A minibinder for an AAA+ ATPase domain-containing protein

A tryptophan on a target helix, with leucine, isoleucine and aspartate close by, marked the site for this 63-residue minibinder against an AAA+ ATPase domain-containing protein.

Target sequence: MQLRKSERKQAKIKMALQGSSGSGKSLSSLLLAKGLTNDNLTKVAVIDTENGSADLYAHLGNYNVLPLQPPYTPEKFIQAISVCEEAGMEVIILDSISQVWDELIDYHSKLPGNSFTNWNKVTPRQKAFIDKILQCNAHVIATMRTKQDYVLQQKDGKYVPEKVGLKAVQRDDVSYEFTIVFDIDIKHFAIASKDRTNLFSGKPEFMINTSTGKRILEWCTSPTKEEDVKQRIEECLSVSQLMELYKEYPSFQLPLKALYQAKKEQLEQLVKPENFSQNGNSISSRT

Starting binder sequence: MTEEELKYLVFFLSFALRDLMRDGGSEREIGQTADDLEEAIRELERVRKENGGSTSEEAFRRL

Folding the sequences together gives this model.
């Protein structure tokens, strides 16, 4: 157990790489992790279900590997993440979380009873896994296989998914939990399909490298946005100003909820008739 | 199901459907999975409409 300074407010990035086999997800994850650790791969752990050759990546540095064996349950990944946290890893690479999803789908397929209602036995386990990723005190890079972007057409009456707009819904739901999602094609070019940092949004495709990870680390280690919002909350002079600030930064509504609540109460008390006593205590002295 | 649970379900059903199509699942399996996905999407839209009356402004007022 090590005591840390109050800089515990530093953001940890939770990000995903999507791509087909051979797109370079594992290498890209290690390059990002090298950047995220300031070139110190001894602080990087790979939770490995994809068995990459250590010789292919050994030139990058000495990183740690925690190999998993089937079945690839969410519970095994949760435990593996905890092991990496306790070992002091700064970046944890989950290669690949698609294996957890395959395991959960297989679990569901074996359940007796109604197909739709049986998903209630699956979603809590996935939630626990995602919660572990989001709550862990390290950067996380998850790899997953890509979905083909095609409209499924009914050929000989064999397909039905076209009618539900499946592609668009899948992309929105897949990216919900991660701050950054990179889609990597077979030529190894990446594009951000989701990016809450605005570092990569709207930019042309690029090759992921160590400098990509350093840019993300710089974003993570700059507490300026959250500290600026905290300061602006304190500087608000009216409930109306506070509400506009709340709306301006949706991502800080939940993390700063207590500060917003306290400031709102303070400002509401300033406008009460009791606080504007004209001649003593008919509105009352207040502390 | 909550909105968050339904989002996870839509994701899983989308993934399962892709795997069945890739790995040669039967028409029955594909049809059942697509039906579950459609039901999950409809339920998600319904729950979002029930919750979508909440905006940042409304959430702020409830603080």
């Amino acid at each position: 157990m090590q005591l840390r300074k109050s800089e515990r407010k530093q953001a940890k990035i939770k990000m995903a790489l999507q791509g087909s086999s051979g797109s370079g997800k594992s290498l890209s994850s290690l390059l990002l992790a090298k950047g995220l650790t300031n070139d110190n791969l001894t602080k990087v752990a790979v939770i490995d279900t994809e068995n990459g050759s250590a010789d292919l990546y050994a030139h990058l540095g000495n990183y740690n590997v925690l190999p998993l064996q089937p079945p690839y349950t969410p519970e095994k990944f949760i435990q593996a993440i905890s092991v990496c946290e306790e070992a002091g890893m700064e970046v944890i690479i989950l290669d690949s979380i698609s294996q957890v999803w395959d395991e959960l789908i297989d679990y569901h397929s074996k359940l007796p009873g109604n197909s739709f209602t049986n998903w209630n036995k699956v979603t809590p386990r996935q939630k626990a896994f995602i919660d572990k990723i989001l709550q862990c005190n390290a950067h996380v890079i998850a790899t997953m296989r890509t979905k083909q972007d095609y409209v499924l057409q009914q050929k000989d009456g064999k397909y039905v998914p076209e009618k539900v707009g499946l592609k668009a819904v899948q992309r929105d739901d897949v990216s919900y939990e991660f701050t950054i999602v990179f889609d990597i094609d077979i030529k190894h070019f990446a594009i951000a399909s989701k990016d809450r940092t605005n570092l990569f949004s709207g930019k042309p495709e690029f090759m992921i490298n160590t400098s990509t990870g350093k840019r993300i680390l710089e974003w993570c280690t700059s507490p300026t946005k959250e500290e600026d919002v905290k300061q602006r909350i304190e500087e608000c002079l009216s409930v109306s100003q506070l509400m506009e600030l709340y709306k301006e930064y949706p991502s800080f509504q939940l993390p700063l909820k207590a500060l917003y609540q306290a400031k709102k109460e303070q400002l509401e008390q300033l406008v009460k008739p009791e606080n504007f006593s004209q001649n003593g205590n008919s509105i009352s002295s207040r502390t | 199901m909550t909105e968050e649970e339904l989002k996870y379900l839509v994701f899983f059903l989308s993934f399962a459907l892709r795997d069945l199509m890739r790995d040669g699942g039967s028409e029955r399996e594909i049809g059942q999975t697509a039906d579950d996905l459609e039901e999950a999407i409809r339920e998600l839209e319904r729950v979002r409409k029930e919750n979508g009356g909440s905006t940042s402004e409304e959430a702020f007022r409830r603080l």

That tryptophan, target W101, lay against the binder's first helix. The second helix passed target S115 and F116, and the third reached a separate patch around target M243 and Y246. Each trial made one or more replacements in the working design, the best binder up to that point, and was compared with it. All the structures and effects described here were predicted by computation and evaluated at the interface, not measured.

1. M21I replaced a first-helix methionine that rested against target Y150 and L152. Predicted binding was essentially unchanged, and the working design kept M21. The isoleucine met target Y159 instead, so one hydrophobic contact had probably been traded for another of similar value.

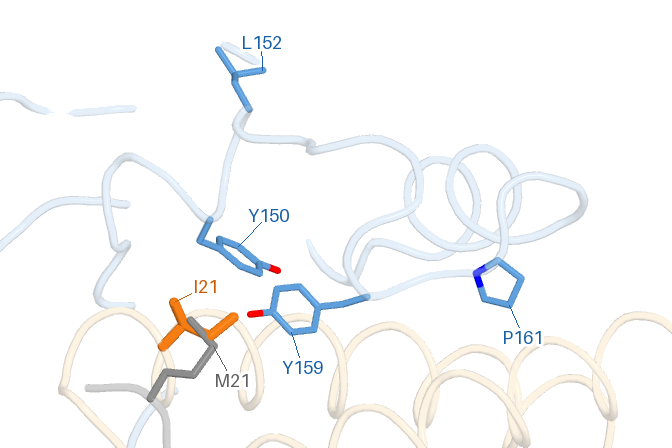
M21I is shown with the old side chain in gray, the new one in orange, and target Y150, L152, Y159 and P161 in blue. Dashes in these pictures mark polar contacts in a single prediction; the text follows the consensus of the predictions, so the two can differ.

2. E29R reversed the charge of a second-helix residue that had no consistent contact with the target. The modelled interface improved, and R29 entered the working design. The arginine only grazed target I105 and S109, while far away binder E57 gained a salt bridge to target K247. The local contacts explained little, but a positive side chain may have suited the neighborhood of the acidic target D102 and D106 better than glutamate did.

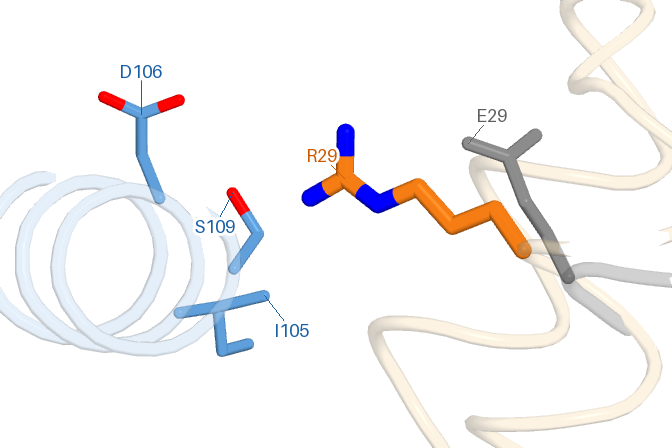
E29R is shown with target I105, D106 and S109.

3. F11Q, F12M, F15I and D19R remade one face of the first helix. All three phenylalanines had touched target W101, with F11 also meeting K147, D173 and V174, F12 meeting L104 and Q126, and F15 meeting R145 and K147. Binder D19 had paired with target R145 but sat near the like charge of D102. The set was predicted to boost binding, and all four were kept. In a shifted pose, Q11 hydrogen-bonded to target Q126 and E177, M12 nestled among target L104, I105, W119, V122 and Q126, and I15 covered target W101, I105 and V174. R19 formed salt bridges with target D102 and D106, and binder R18 gained one with target D173. Slimmer hydrophobic side chains and better-matched polar groups plausibly both helped, though no single replacement could be credited.

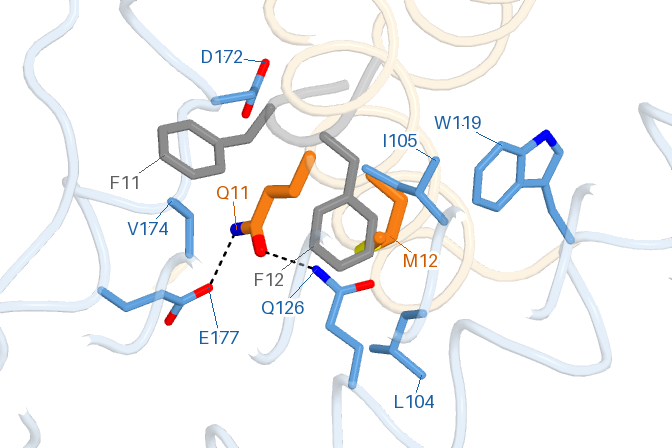
F12M and F11Q are shown with target L104, I105, W119, Q126, D172, V174 and E177.

4. Q11W, A16I and R18F were made in the first helix. Q11 had hydrogen-bonded to target Q126 and E177, A16 had sat against target I105 and W119, and R18 had paired with target D173. The modelled interface deteriorated sharply, and none was kept. W11 reached target W101 and M144 but lacked the hydrogen bonds, I16 retained only target I105, and F18 lay against target K147 and Y150 without a salt bridge. The added hydrophobic bulk apparently could not repay the lost polar interactions.

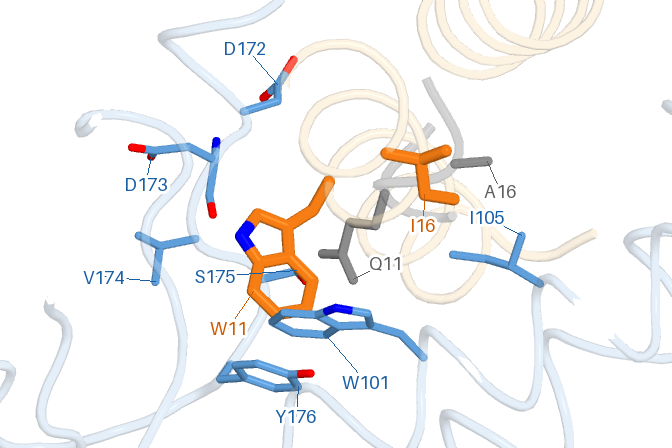
Q11W and A16I are shown with target W101, I105, D172, D173, V174, S175 and Y176.

5. R19L, R61Q and L63Y involved both patches. R19 had bridged to target D102 and D106, R61 had made a backbone hydrogen bond to target K264, and L63 had lain among target Y246, K257, Y260 and Q261. The combination was predicted to destabilize the complex greatly and was discarded. L19 kept only target I105, and neither Q61 nor Y63 held a lasting contact. Losing the salt bridges and the C-terminal anchor together was the likely cause.

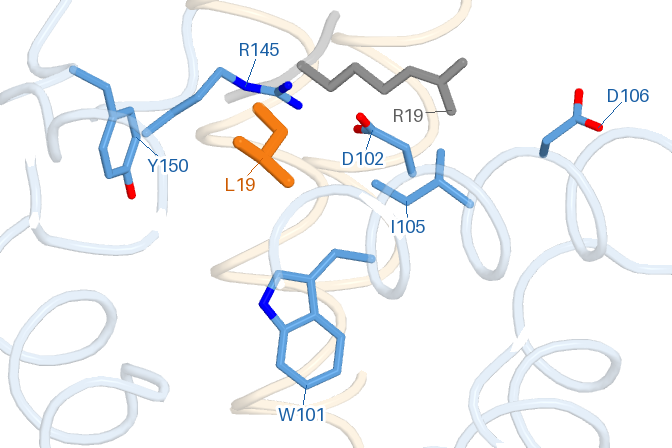
R19L is shown with target W101, D102, I105, D106, R145 and Y150.

6. Y8H, M21V and S56P were tried together. Y8 had spread across target T123, Q126, K127 and I130, whereas M21 only brushed target Y150 and S56 skimmed target Y246, K247 and Q253. These replacements were predicted to diminish binding severely, so the working design stood. H8 kept target Q126 and K127 but lost T123 and I130, V21 grazed target Y159, and P56 had no regular partner. Binder K7 and Q11 also lost their polar links to target E177. The smaller ring may have covered its patch less well, and proline may have disturbed the third helix.

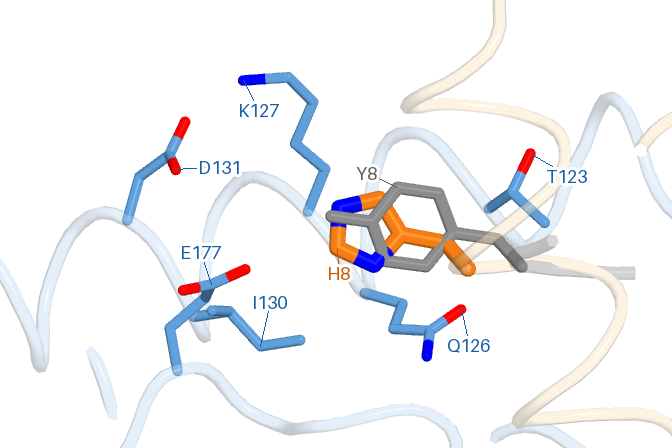
Y8H is shown with target T123, Q126, K127, I130, D131 and E177.

7. L37Y replaced a second-helix leucine that leaned on target V169. The modelled interface deteriorated markedly, and the leucine stayed. The tyrosine met target V164 instead, and binder R22 lost contact with target R145. In this sequence the larger ring perhaps could not settle beside target V169, although such modest contact changes did not fully explain the loss.

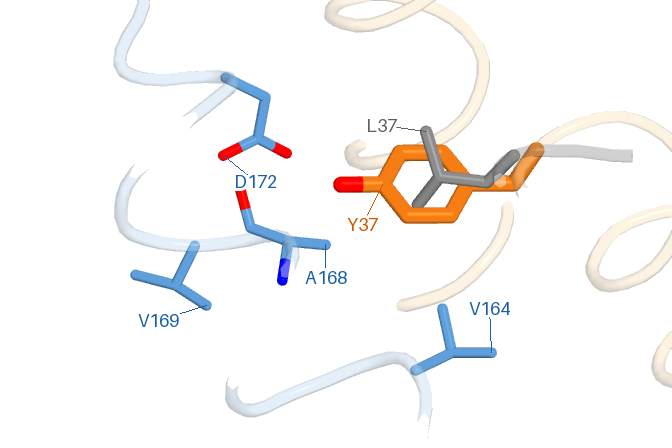
L37Y is shown with target V164, A168, V169 and D172.

8. M12P, R18F and M21K all fell in the first helix. M12 had sat among target L104, I105, W119, V122 and Q126, R18 had bridged to target D173, and M21 had lightly touched target Y150. A large destabilization of the complex was predicted, and all three were dropped. The binder shifted, leaving P12 against target W101 alone, F18 against target Y150 and K21 against target Y159. Proline lacks the backbone hydrogen-bond donor that a helix needs, so it probably distorted this helix as well as vacating the methionine's pocket. The lost salt bridge may have added to the cost.

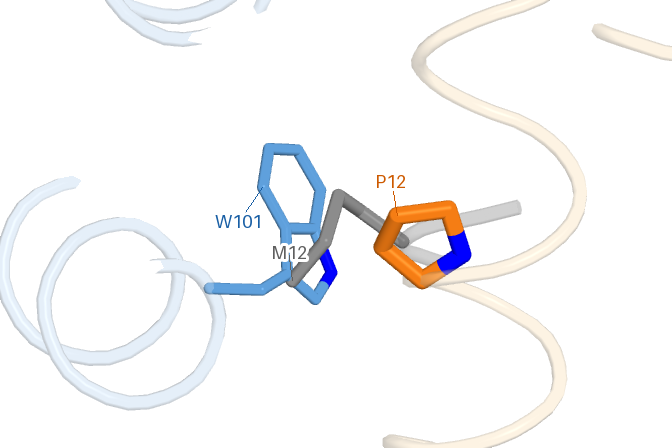
M12P is shown with target W101, with the old binder laid onto the new pose.

9. D36F, E45D and E57W replaced three acidic residues. In the second helix, D36 had touched target F116 and E45 had no persistent partner, while E57 in the third had paired with target K247. The trio was predicted to diminish binding and was not adopted. F36 still met target F116 and D45 gained a salt bridge to target R171, but W57 lost hold of the target and binder Q11 lost its hydrogen bond to target E177. The new ion pair seemingly did not offset these losses, and neither ring found an additional partner.

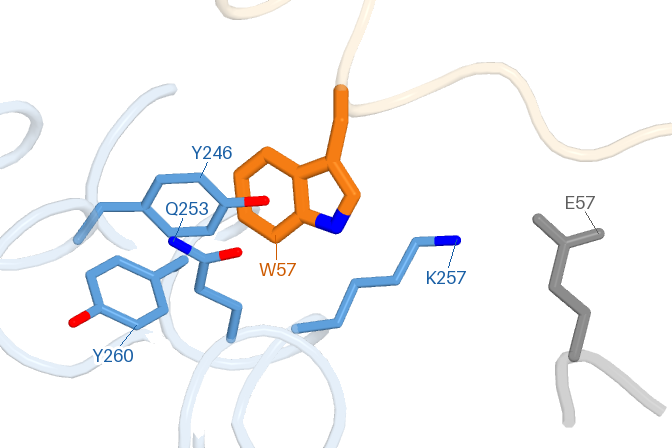
E57W is shown with target Y246, Q253, K257 and Y260, with the old binder laid onto the new pose.

10. R18K exchanged one positive first-helix residue for another. The arginine had bridged to target D173 and lain along target Y150 and K147, despite the latter's like charge. The modelled interface deteriorated, and R18 remained. Lysine preserved the salt bridge and the Y150 contact but no longer lay along target K147, and binder R22 parted from target R145. Charge alone therefore seemed insufficient, and arginine's longer reach and flat end probably supplied useful packing.

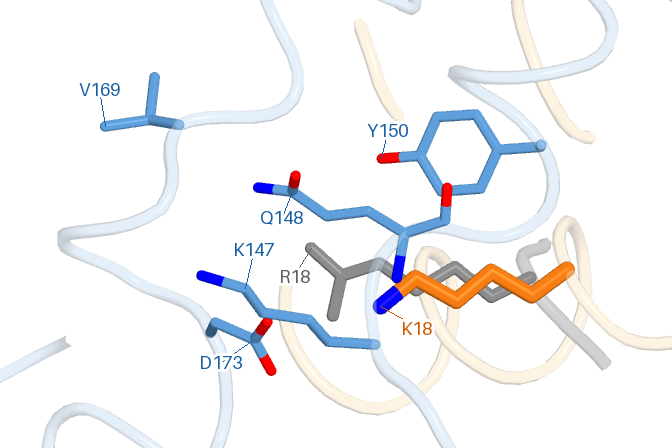
R18K is shown with target K147, Q148, Y150, V169 and D173.

11. E27K, A34P and L44F lay along the second helix. E27 had faintly touched target Y159, A34 had no regular contact, and L44 had skimmed target D172. The set was predicted to diminish binding substantially and was left behind. The pose changed: P34 pressed against target P161 and V164, K27 had no firm partner, and F44 just reached target R171. Binder Q11 lost its bond to target E177, and binder M12 lost target V122. A mid-helix proline may have bent the binder enough to unsettle its first helix.

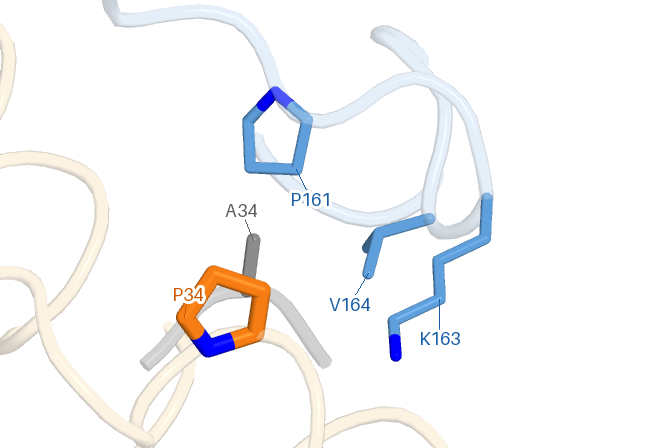
A34P is shown with target P161, K163 and V164.

12. M21Q and R22G, late in the first helix, were combined with L37Y. M21 had brushed target Y150, R22 had pressed against the likewise positive target R145, and L37 had rested on target V169. Together they were predicted to stabilize the complex, and all three joined the working design. Q21 had no lasting contact, G22 grazed target K147, and Y37 lightly touched target A168 and V169. Elsewhere, binder Y8 gained a backbone hydrogen bond to target Q126, and binder L9 and V10 met target T123 and D172, respectively. Relief of the repulsion between the arginines was a plausible reason. Since L37Y alone had fared poorly in trial 7, its companions either outweighed its cost or changed how it fitted.

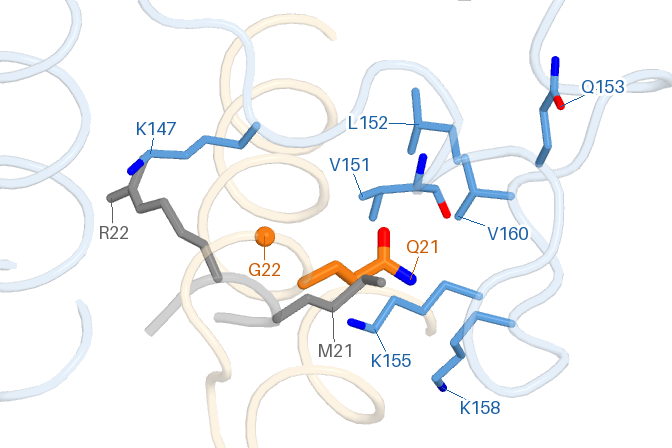
M21Q and R22G are shown with target K147, V151, L152, Q153, K155, K158 and V160.

13. Q11R replaced the first-helix glutamine that hydrogen-bonded to target Q126 and E177 and touched D172, D173 and V174. The replacement was predicted to destabilize the complex, so Q11 was retained. Arginine made a salt bridge with target E177 but gave up the bond to Q126. Binder Y8 also lost its backbone bond to target Q126, and binder I15 lost target V174. Glutamine's size and its ability both to donate and to accept hydrogen bonds probably suited this spot better.

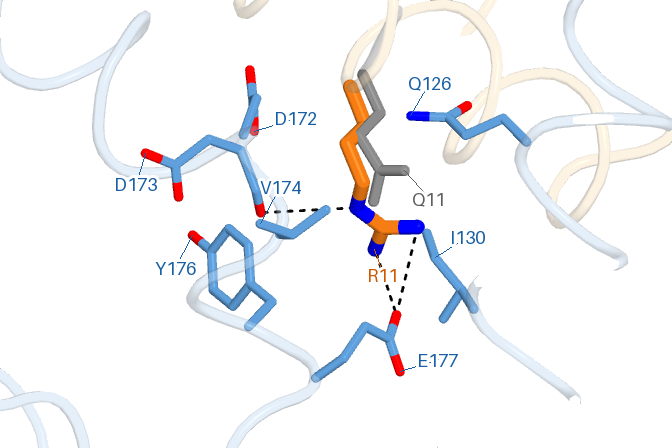
Q11R is shown with target Q126, I130, D172, D173, V174, Y176 and E177.

14. D23N in the first helix came with G31Q and E39R in the second. D23 had paired with target K147 while lying near the negative D102, G31 had no consistent partner, and E39 had touched target F116. The modelled interface improved, and all three were carried forward. N23 lightly met target D102 and R145, Q31 brushed target Q153, K155 and K158, and R39 stayed against target F116. Removing a negative charge beside target D102 may have been worth the lost salt bridge, and replacing glycine may have steadied the helix, but these effects were not separated.

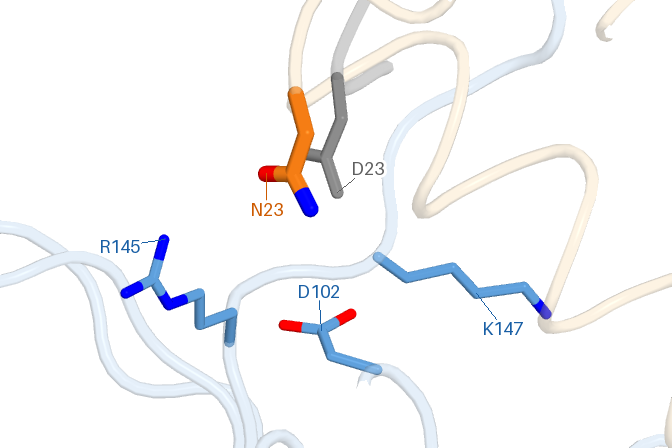
D23N is shown with target D102, R145 and K147.

15. A16P, R29K and R42M spanned the first two helices. A16 had sat against target I105 and W119, and R42 had no regular contact. R29 by then hydrogen-bonded to target H108 and the backbone of I105, and touched S109. The set was predicted to diminish binding greatly, and none of it was kept. In a shifted pose, P16 only grazed target R145 and T146, K29 merely brushed target S109, and M42 found no partner. Binder L9 lost target F116 and T123, and binder Q11 lost its bond to target Q126. Proline probably disrupted the main binding helix, with the lost arginine bonds a possible further cost.

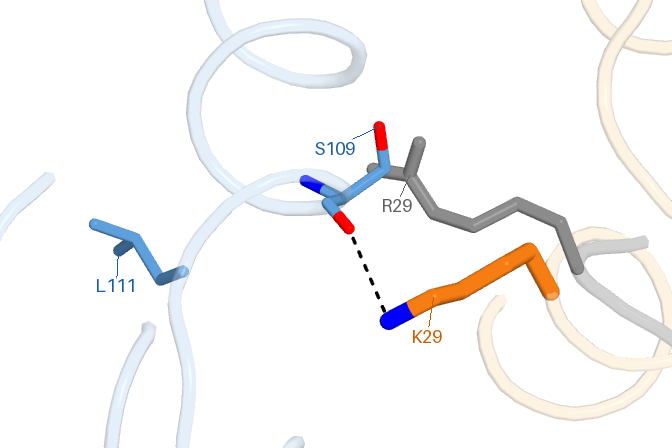
R29K is shown with target S109 and L111, with the old binder laid onto the new pose.

The best design overall emerged from trial 14 and carried F11Q, F12M, F15I, D19R, M21Q, R22G, D23N, E29R, G31Q, L37Y and E39R. It was predicted to bind far better than the starting binder, and its interface was modelled with confidence.

Final binder sequence: MTEEELKYLVQMLSIALRRLQGNGGSERRIQQTADDYERAIRELERVRKENGGSTSEEAFRRL

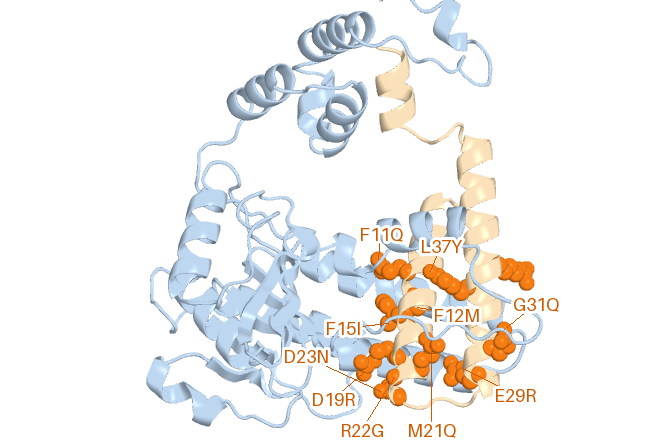
The whole final complex is shown with the target in pale blue, the binder in pale orange, and side chains that differ from the start as orange spheres.

The predictions favored a binder whose first helix carried most of the interface. Its packing face had tyrosine at position 8 against target Q126, K127 and I130, followed by nonaromatic hydrophobic residues (L9, M12, L13, I15 and A16) over the target patch around W101, I105 and W119. Beside these, the favored polar residues were glutamine at 11 for target Q126 and E177, arginine at 18 for target D173, arginine at 19 for target D102, and arginine at 29 near target H108. Single replacements supported the choices at 11, 18 and 29, whereas the others, including neutral residues at 22 and 23, rested on grouped replacements or modelled contacts alone. Binder D36 added hydrogen bonds to target S115 and W119. At the second patch, binder E57 paired with target K247, while the hydrophobic F60 and L63 gathered around target Y246. The predictions disfavored designs with proline in a helix, bulky residues at 11, or hydrophobic side chains in place of the salt-bridging residues at 18, 19 and 57.